# Substitutions in a nanobody against a PilZ domain protein

The target is a PilZ domain-containing protein from Alphaproteobacteria, possibly a single domain of it. The binder is a 118-residue nanobody (VHH), numbered sequentially along its chain rather than by an antibody scheme.

Target: MTTSSVKKGAEKIQSIREGLSYMRAHKRRTVVWPATFYVANFEFSSTLYDISLSGIRIKLPLPLANGTEASVKIRNKVQLKARVVWHAGEFLGLQFIDDADEVRDALGDMATGLY

Starting design: QVQLVETGGGLVQPGGSLKLSCAASGSLSRFMLMGWYRQAPGKQRELVATMFSNGFTNSEDSVKGRFTISRDNAKNTVYLQMNSLKPEDTAVYYCNAHPRANLDVSYWGQGTQVTVSS

This is the structural model for those sequences.
């Protein structure tokens, strides 16, 4: 029988795997769009390089722990809440907190071709 | 150029504590972000904890509740209090800082060895 802390660890790993699988299931589109990243009451200019209904990859050399909550304003038009799901080199992978339908509605024309 | 010097590493038994120090050659106000990384033998360097200039902190799940990052601006020093140490915490610990003026630039210390062994 697993201990409570071991079971919580296994559930967290499973949740991370499910989140990453969810992100891979959505069609991604390569873009080069300006974005403003908000974290810890700071804002950072960045560049968005791919987008889907589940998340984005931005160029920002900011070392943040996975699970860090933030938000991103895309093309100075729409701001969406997100969480860090990976970082590597100069890039952050962010998962949107809202579901795909809410993201599609918020993105409007920017969501063309995303499913 | 900024110099970062880590001290406070050593050999400690499991369950023990250590406090690492990272002394900067100038004011900490020059940095947007400072933090600690570690590298165990045969592994890639990994983030442990960071602190923004306004005091907001982030840490990896594996050290949450056991490690606390803090600073003393008067001494230009950032600390890592490490409690409940485990053998898997054995690594070289590095201090890192990113200037406000250019986040692409970072400064690294030479590292301090922490060994957790019975």
């Amino acid at each position: 029988m697993t201990t409570s802390s071991v079971k919580k660890g296994a559930e967290k790993i499973q949740s991370i795997r499910e989140g990453l699988s969810y992100m891979r299931a959505h069609k991604r589109r390569t873009v080069v769009w300006p974005a403003t990243f908000y974290v810890a009451n700071f804002e950072f200019s960045s560049t968005l390089y791919d987008i889907s209904l589940s998340g984005i990859r931005i160029k920002l050399p900011l070392p943040l722990a996975n699970g860090t909550e933030a938000s991103v304003k895309i093309r100075n038009k729409v701001q969406l809440k997100a969480r860090v799901v990976w970082h590597a080199g100069e890039f952050l992978g962010l998962q949107f907190i809202d579901d795909a339908d809410e993201v599609r509605d918020a993105l409007g024309d920017m969501a063309t071709g995303l499913y | 150029q900024v110099q970062l010097v880590e001290t406070g590493g050593g050999l400690v038994q499991p369950g023990g504590s250590l406090k690492l120090s990272c002394a900067a050659s100038g004011s900490l106000s020059r940095f947007m972000l400072m933090g600690w990384y570690r590298q165990a033998p045969g592994k890639q360097r990994e983030l442990v904890a960071t602190m923004f200039s306004n005091g907001f902190t982030n840490s990896e799940d594996s050290v949450k509740g056991r490690f606390t990052i803090s600073r003393d601006n008067a001494k230009n020093t950032v600390y890592l209090q490490m409690n409940s140490l485990k053998p898997e915490d054995t690594a070289v610990y590095y201090c890192n800082a990113h200037p406000r003026a250019n986040l692409d630039v970072s400064y690294w210390g030479q590292g301090t060895q922490v060994t957790v062994s019975s």

Every structure and outcome here is a model prediction, not an experimental result.

The starting design sits on a largely hydrophobic patch of the target, where strand residues Val39, Phe42 and Phe44 meet a loop containing Leu62, Pro63, Leu64 and Ala65. From CDR2, the binder's Phe52 lies against Val39, Ala40, Phe42, Phe44, Leu62 and Leu64. Its neighbor Asn54 hydrogen-bonds to the backbone of target Ala40 and rests on Phe42, Phe56 covers Ala40, and Asn58 hydrogen-bonds to target Thr68.

In CDR1, Met32 contacts the target's Phe42 and Phe44, while Leu33 meets Pro63. CDR3 places His98 on Pro63 and Leu103 on Phe44. From the framework, Leu47 touches target Leu64 and Ala65, and Glu60 touches Ala65.

Substitutions are always in the binder. Each design is built from and compared with the working design, the best so far, which at first is the starting design.

## S53G/N54F

In silico, the affinity of the S53G/N54F variant falls far below that of the working design. No reliable pose emerges. In CDR2, Ser53 only grazes target Phe42, whereas Asn54 bonds to the Ala40 backbone. Phenylalanine cannot make that hydrogen bond, and glycine may loosen the loop, so either could contribute.

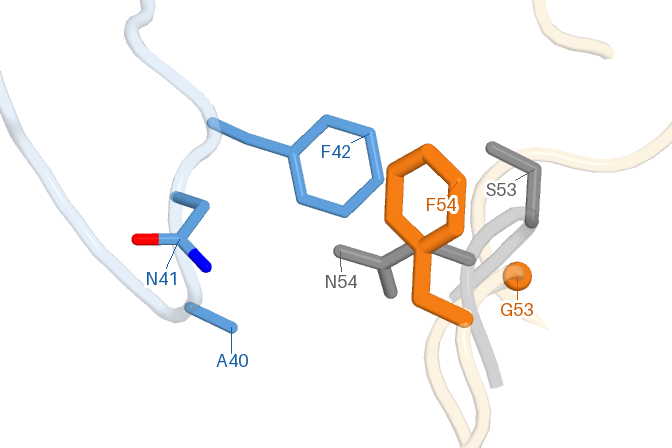
S53G/N54F near target Ala40, Asn41 and Phe42, with old side chains in gray, new ones in orange and target residues in blue. Throughout, dashed lines are the polar contacts of just the one model drawn; the discussion ignores those that don't recur across predictions.

## L33Y/N54Y

With L33Y/N54Y, the nanobody is predicted to bind much more loosely. Its position on the target becomes uncertain. Tyrosine is bulkier than the leucine that meets target Pro63, and its hydroxyl lies too far out to mimic the short Asn54 amide at Ala40. Crowding at either site is plausible, and neither substitution is kept.

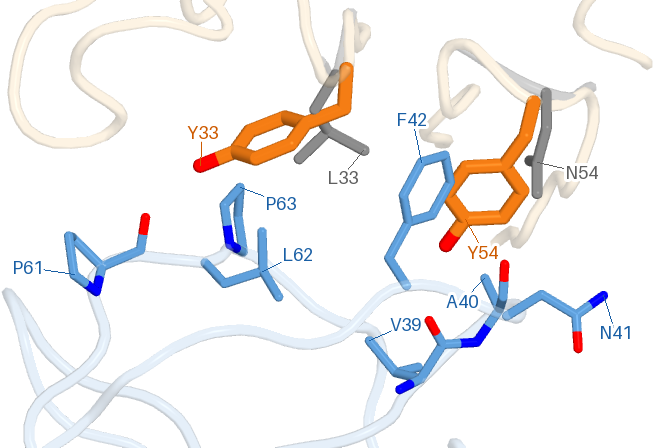
L33Y/N54Y laid onto the earlier design's pose, near target Ala40, Phe42, Leu62 and Pro63.

## F52I/H98N

The calculations indicate that F52I/H98N strongly disfavors complex formation. The variant has no dependable placement. Isoleucine replaces the ring at the center of the hydrophobic patch with a side chain branched close to the backbone, and asparagine offers target Pro63 less surface than His98 does. This pair alone cannot show which matters more.

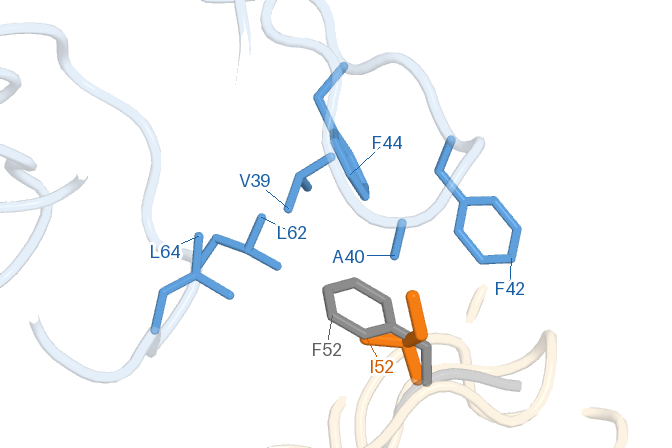
F52I laid onto the earlier design's pose, among target Val39, Phe42, Phe44, Leu62 and Leu64.

## F52Y/F56L

In silico, F52Y/F56L should lower affinity sharply. Here too the modelled complex is uncertain. Tyr52 would bring a hydroxyl into the nonpolar surroundings of target Val39, Phe42 and Leu64, where it may lose water without finding a partner. Leu56 also changes the cover over target Ala40, so the hydroxyl remains only a suspect.

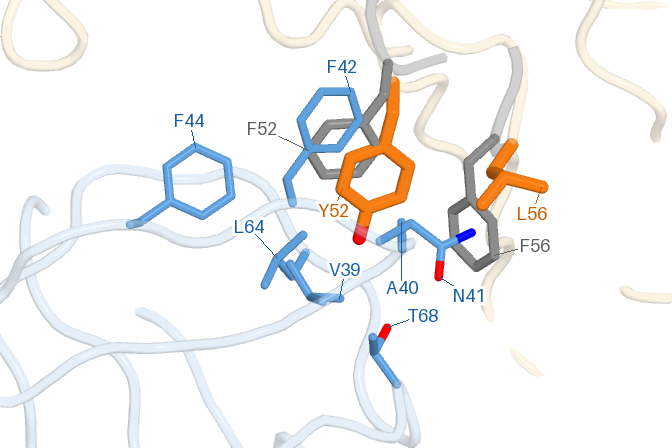
F52Y/F56L near target Val39, Ala40, Phe42, Phe44 and Leu64.

## F56A

For F56A, the predicted call is essentially no change in binding. Phe56 lies against target Ala40, and alanine only brushes it. Losing most of this contact at no clear cost suggests that the ring contributes little. The working design keeps Phe56.

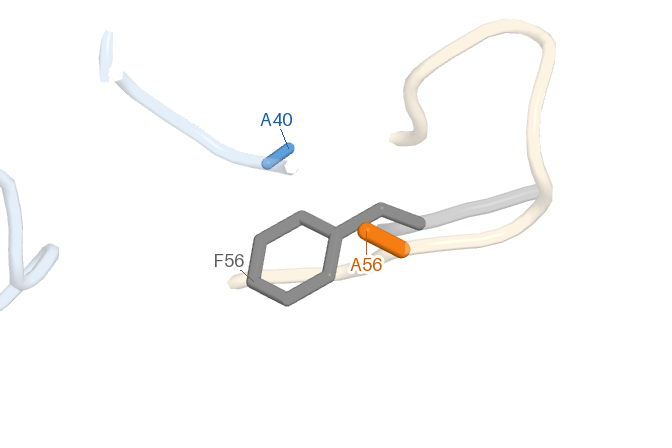
F56A beside target Ala40.

## N58D/S59E

The modelled effect of N58D/S59E is reduced target engagement. The variant does not settle into a trustworthy pose. Asn58 both touches and hydrogen-bonds to target Thr68, while Ser59 skims Ala65. The substitutions put two carboxylates directly before the binder's Glu60 and Asp61, and this acidic run may be costly beside an uncharged stretch of the target.

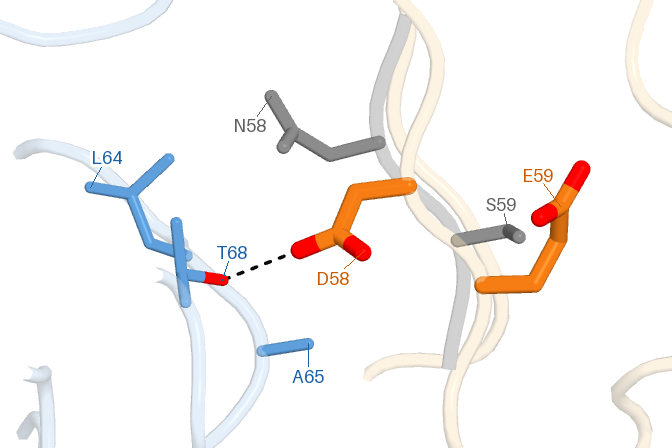
N58D/S59E near target Leu64, Ala65 and Thr68.

## N58D/L103Y

The computed affinity of N58D/L103Y declines relative to the working design. Its contacts cannot be assigned with confidence. Asp58 again brings charge toward target Thr68, and in CDR3 a larger, more polar tyrosine replaces the leucine resting on target Phe44. Asp58 is common to this design and the last, which points toward it without clearing Tyr103.

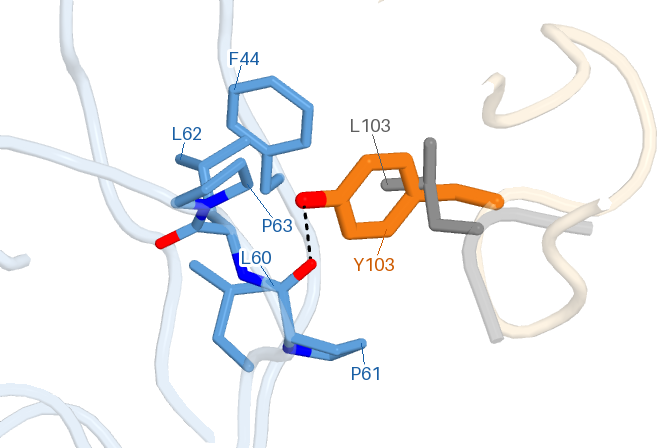
L103Y near target Phe44, Pro61, Leu62 and Pro63.

## L33V/N54D

The L33V/N54D variant is expected to bind more loosely. No convincing arrangement is found. Valine shortens the reach toward target Pro63. Aspartate keeps the shape of Asn54 but has no side-chain NH to donate, so it would be a poor substitute if the partner on target Ala40 is the backbone carbonyl. Both effects are inferences.

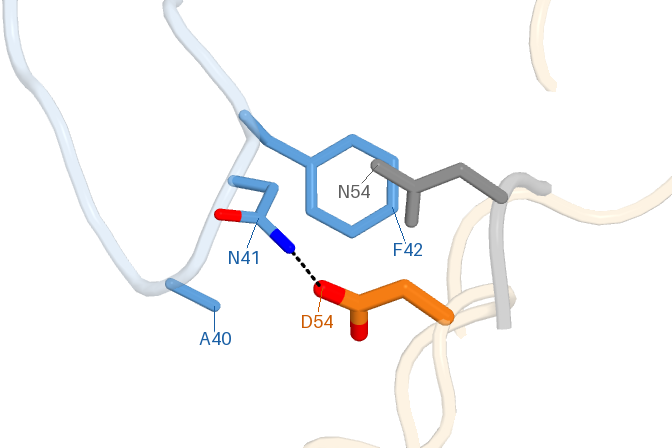
N54D near target Ala40, Asn41 and Phe42.

## F56Y

The calculations find F56Y neutral toward complex formation. Tyrosine rests on target Ala40 as phenylalanine does, and its hydroxyl gains no steady partner. Together with the alanine result, this suggests a tolerant position at the rim of the interface. Phe56 stays.

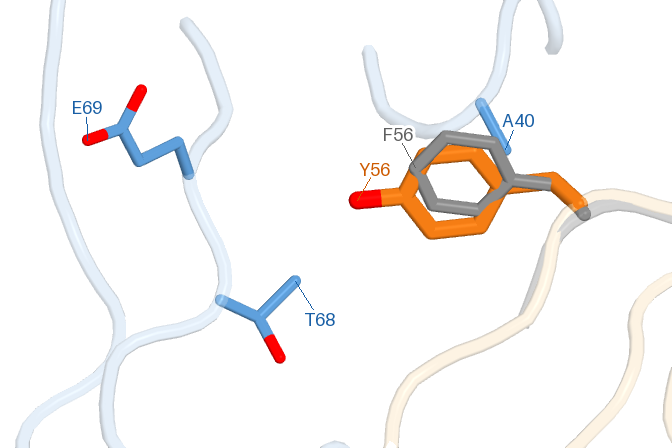
F56Y near target Ala40, Thr68 and Glu69.

## F56L/L103I

In silico, F56L/L103I should lower affinity. The binder's placement is unresolved. Since position 56 accepts both alanine and tyrosine, suspicion leans toward Ile103, whose branch near the backbone may fit target Phe44 less well than leucine does. Leu56 is not tested alone, however, and could share the cost.

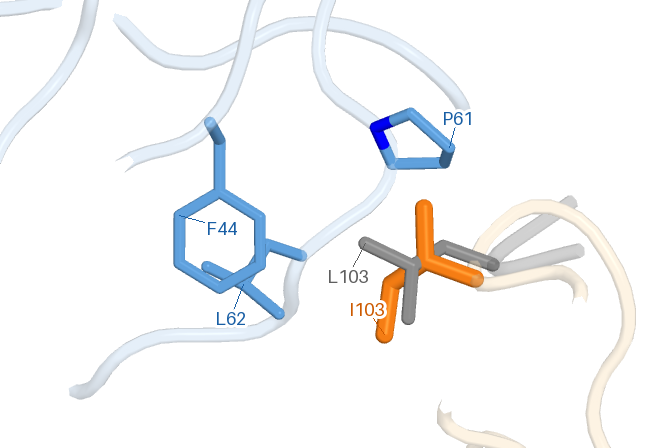
L103I near target Phe44, Pro61 and Leu62.

## L33M/N54R

For L33M/N54R, the prediction is reduced binding. The pose is too uncertain to interpret. Methionine keeps a hydrophobic side chain at target Pro63, but arginine is long and charged where Asn54 makes a short-range bond to the Ala40 backbone. Aromatic, acidic and basic replacements of Asn54 all accompany losses, though always alongside another substitution.

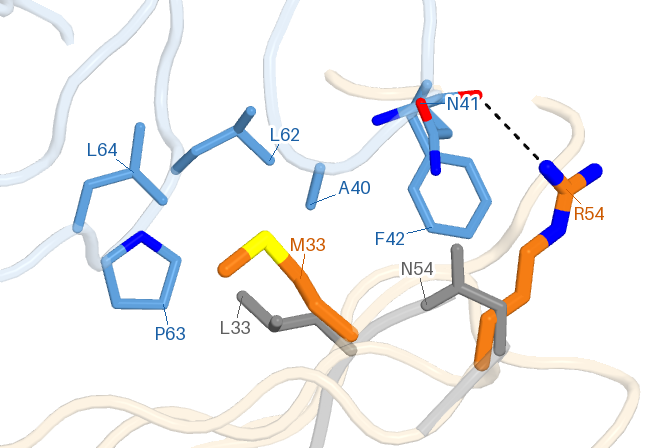
L33M/N54R near target Ala40, Phe42, Leu62, Pro63 and Leu64.

## F52I

With F52I alone, modelled target engagement is greatly reduced. No well-defined complex remains. This substitution is therefore enough for a loss like that of F52I/H98N, and the effect of Asn98 stays unknown. Isoleucine is hydrophobic, so the likely problem is shape: its β-branch may sit badly among target Phe42, Phe44 and Leu64, or disturb CDR2 itself.

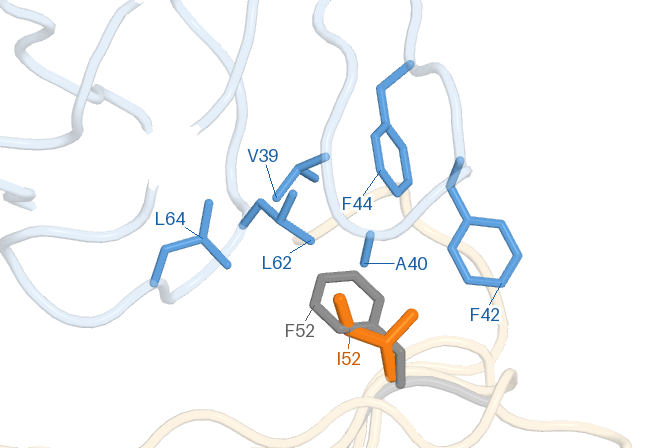
F52I laid onto the earlier design's pose, among target Val39, Ala40, Phe42, Phe44, Leu62 and Leu64.

## S53L/D104R

In silico, the affinity of S53L/D104R improves over the working design. Leu53 only grazes target Phe42, as serine does. The visible change is in CDR3, where Asp104 hardly reaches target Pro61 but arginine lies against it and forms a salt bridge with target Glu90. Arg104 also comes close to the like charge of target Lys59, a possible penalty.

The new contacts make arginine the likelier source of the gain, although the two substitutions are not separated. Both enter the working design.

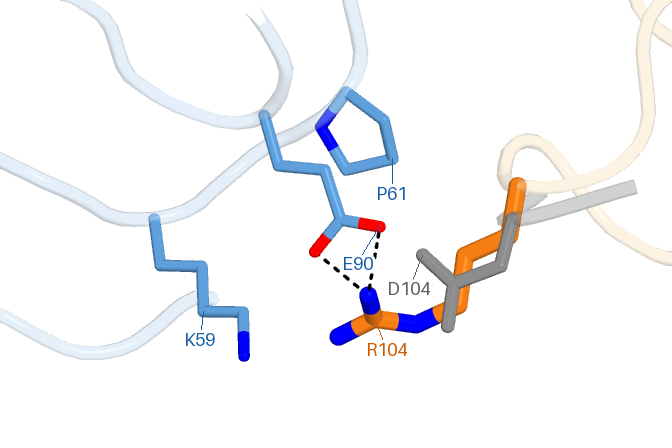
D104R near target Lys59, Pro61 and Glu90.

## N58D

With N58D alone, the nanobody is predicted to bind more loosely. Aspartate keeps a hydrogen bond to target Thr68 but no longer lies snugly against it, and the binder's Asp61 loses its contact with target Lys12. The hydrogen bond is evidently not the whole story, and a neutral amide seems to suit this site better than a charge. This agrees with both earlier Asp58 designs, and Asn58 stays.

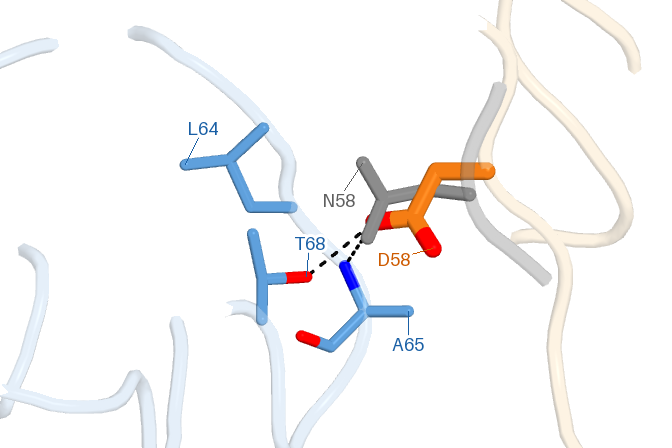
N58D near target Leu64, Ala65 and Thr68.

## L33I/V105E

The calculations indicate that L33I/V105E favors complex formation. In the working design Leu33 touches target Leu62 and Pro63, and isoleucine touches the same residues. Neither valine nor glutamate at CDR3 position 105 makes a lasting target contact. In the framework, the binder's Leu47 gains contact with Pro63 while Tyr37 loses it.

A small adjustment around the target loop is possible, but the contacts do not explain the gain or assign it to either substitution. Both are carried forward.

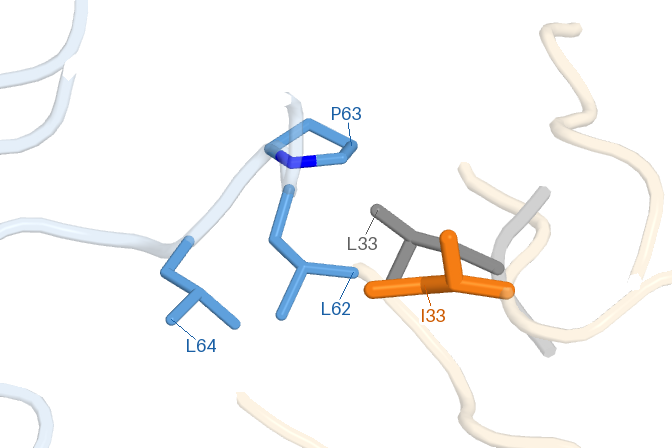
L33I against target Leu62, Pro63 and Leu64.

## F52L

In silico, F52L should raise affinity. In the working design Phe52 touches target Val39, Ala40, Phe42, Phe44 and Leu64, and leucine retains only Phe42 and Leu64. The binder's Phe56 now reaches target Thr68, while Leu47 gives up Pro63.

The position thus needs neither a ring nor the broadest contact. Leucine branches one carbon farther out than isoleucine, so it may follow the path of phenylalanine while letting CDR2 settle more comfortably. That comparison is tentative, because isoleucine is tested only in the starting background. Leu52 joins the working design.

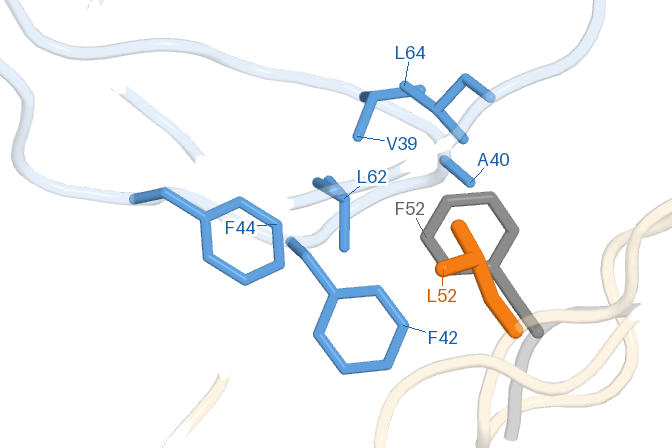
F52L among target Val39, Ala40, Phe42, Phe44, Leu62 and Leu64.

## S59T

For S59T, the predicted call is reduced binding. The binder's Ser59 lightly touches target Ala65 and Asn66, and threonine brushes only Ala65. Elsewhere, Arg104 is again close to the positive charge of target Lys59. These small shifts do not clearly account for the loss, and serine is retained.

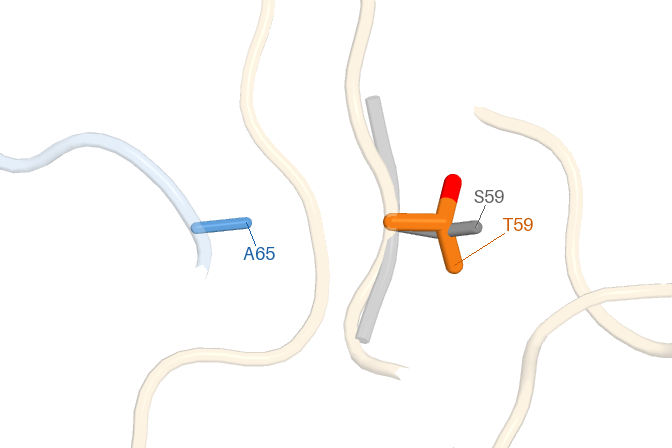
S59T beside target Ala65.

## The final design

The best design overall carries L33I/F52L/S53L/D104R/V105E. It is predicted to bind far better than the starting design, with a confidently modelled interface.

Final design: QVQLVETGGGLVQPGGSLKLSCAASGSLSRFMIMGWYRQAPGKQRELVATMLLNGFTNSEDSVKGRFTISRDNAKNTVYLQMNSLKPEDTAVYYCNAHPRANLRESYWGQGTQVTVSS

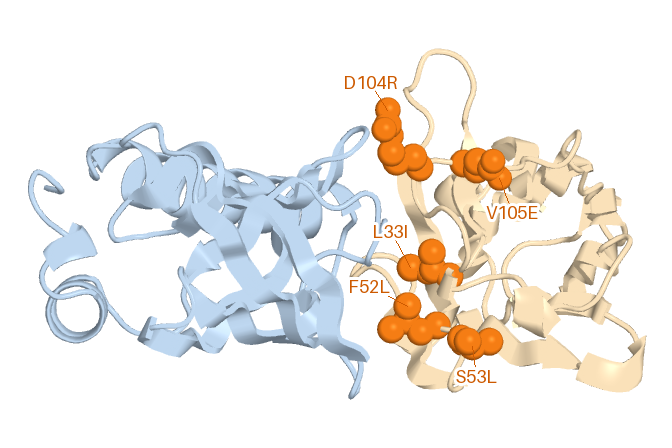
The whole final complex, with the target in pale blue, the binder in pale orange and side chains that differ from the start as orange spheres.

## What this target wants from a binder

The predictions favor well-fitted nonpolar side chains over the target's Phe42, Phe44 and Pro61–Ala65 loop. In the final design, the binder's Leu52 meets Phe42 and Leu64, Met32 covers both phenylalanines, and Ile33 lies along Leu62, Pro63 and Leu64. Leu103 reaches Phe44, Pro61 and Leu62, His98 rests on Pro63, and framework Leu47 contacts Leu64, Ala65 and His87. Shape appears decisive at position 52, where leucine is preferred, phenylalanine is workable and isoleucine is strongly disfavored.

Around this patch, the models favor short neutral amides: Asn54 for the target's Ala40 backbone and Asn58 for Thr68. The binder's Glu60 adds a hydrogen bond to the Asn66 backbone. At the edge, arginine at 104 appears to suit target Glu90, though the final model shows contact there without a clear salt bridge, and Lys59 is a nearby source of repulsion. Position 56 tolerates alanine or tyrosine in the starting background, and Leu53 and Glu105 have no demonstrated role of their own.

The clearest substitutions to avoid, by these predictions, are Ile52, Asp58 and Thr59. Replacing Asn54 or Leu103, or placing tyrosine at 33 or 52, also looks unfavorable, but that evidence comes only from paired substitutions.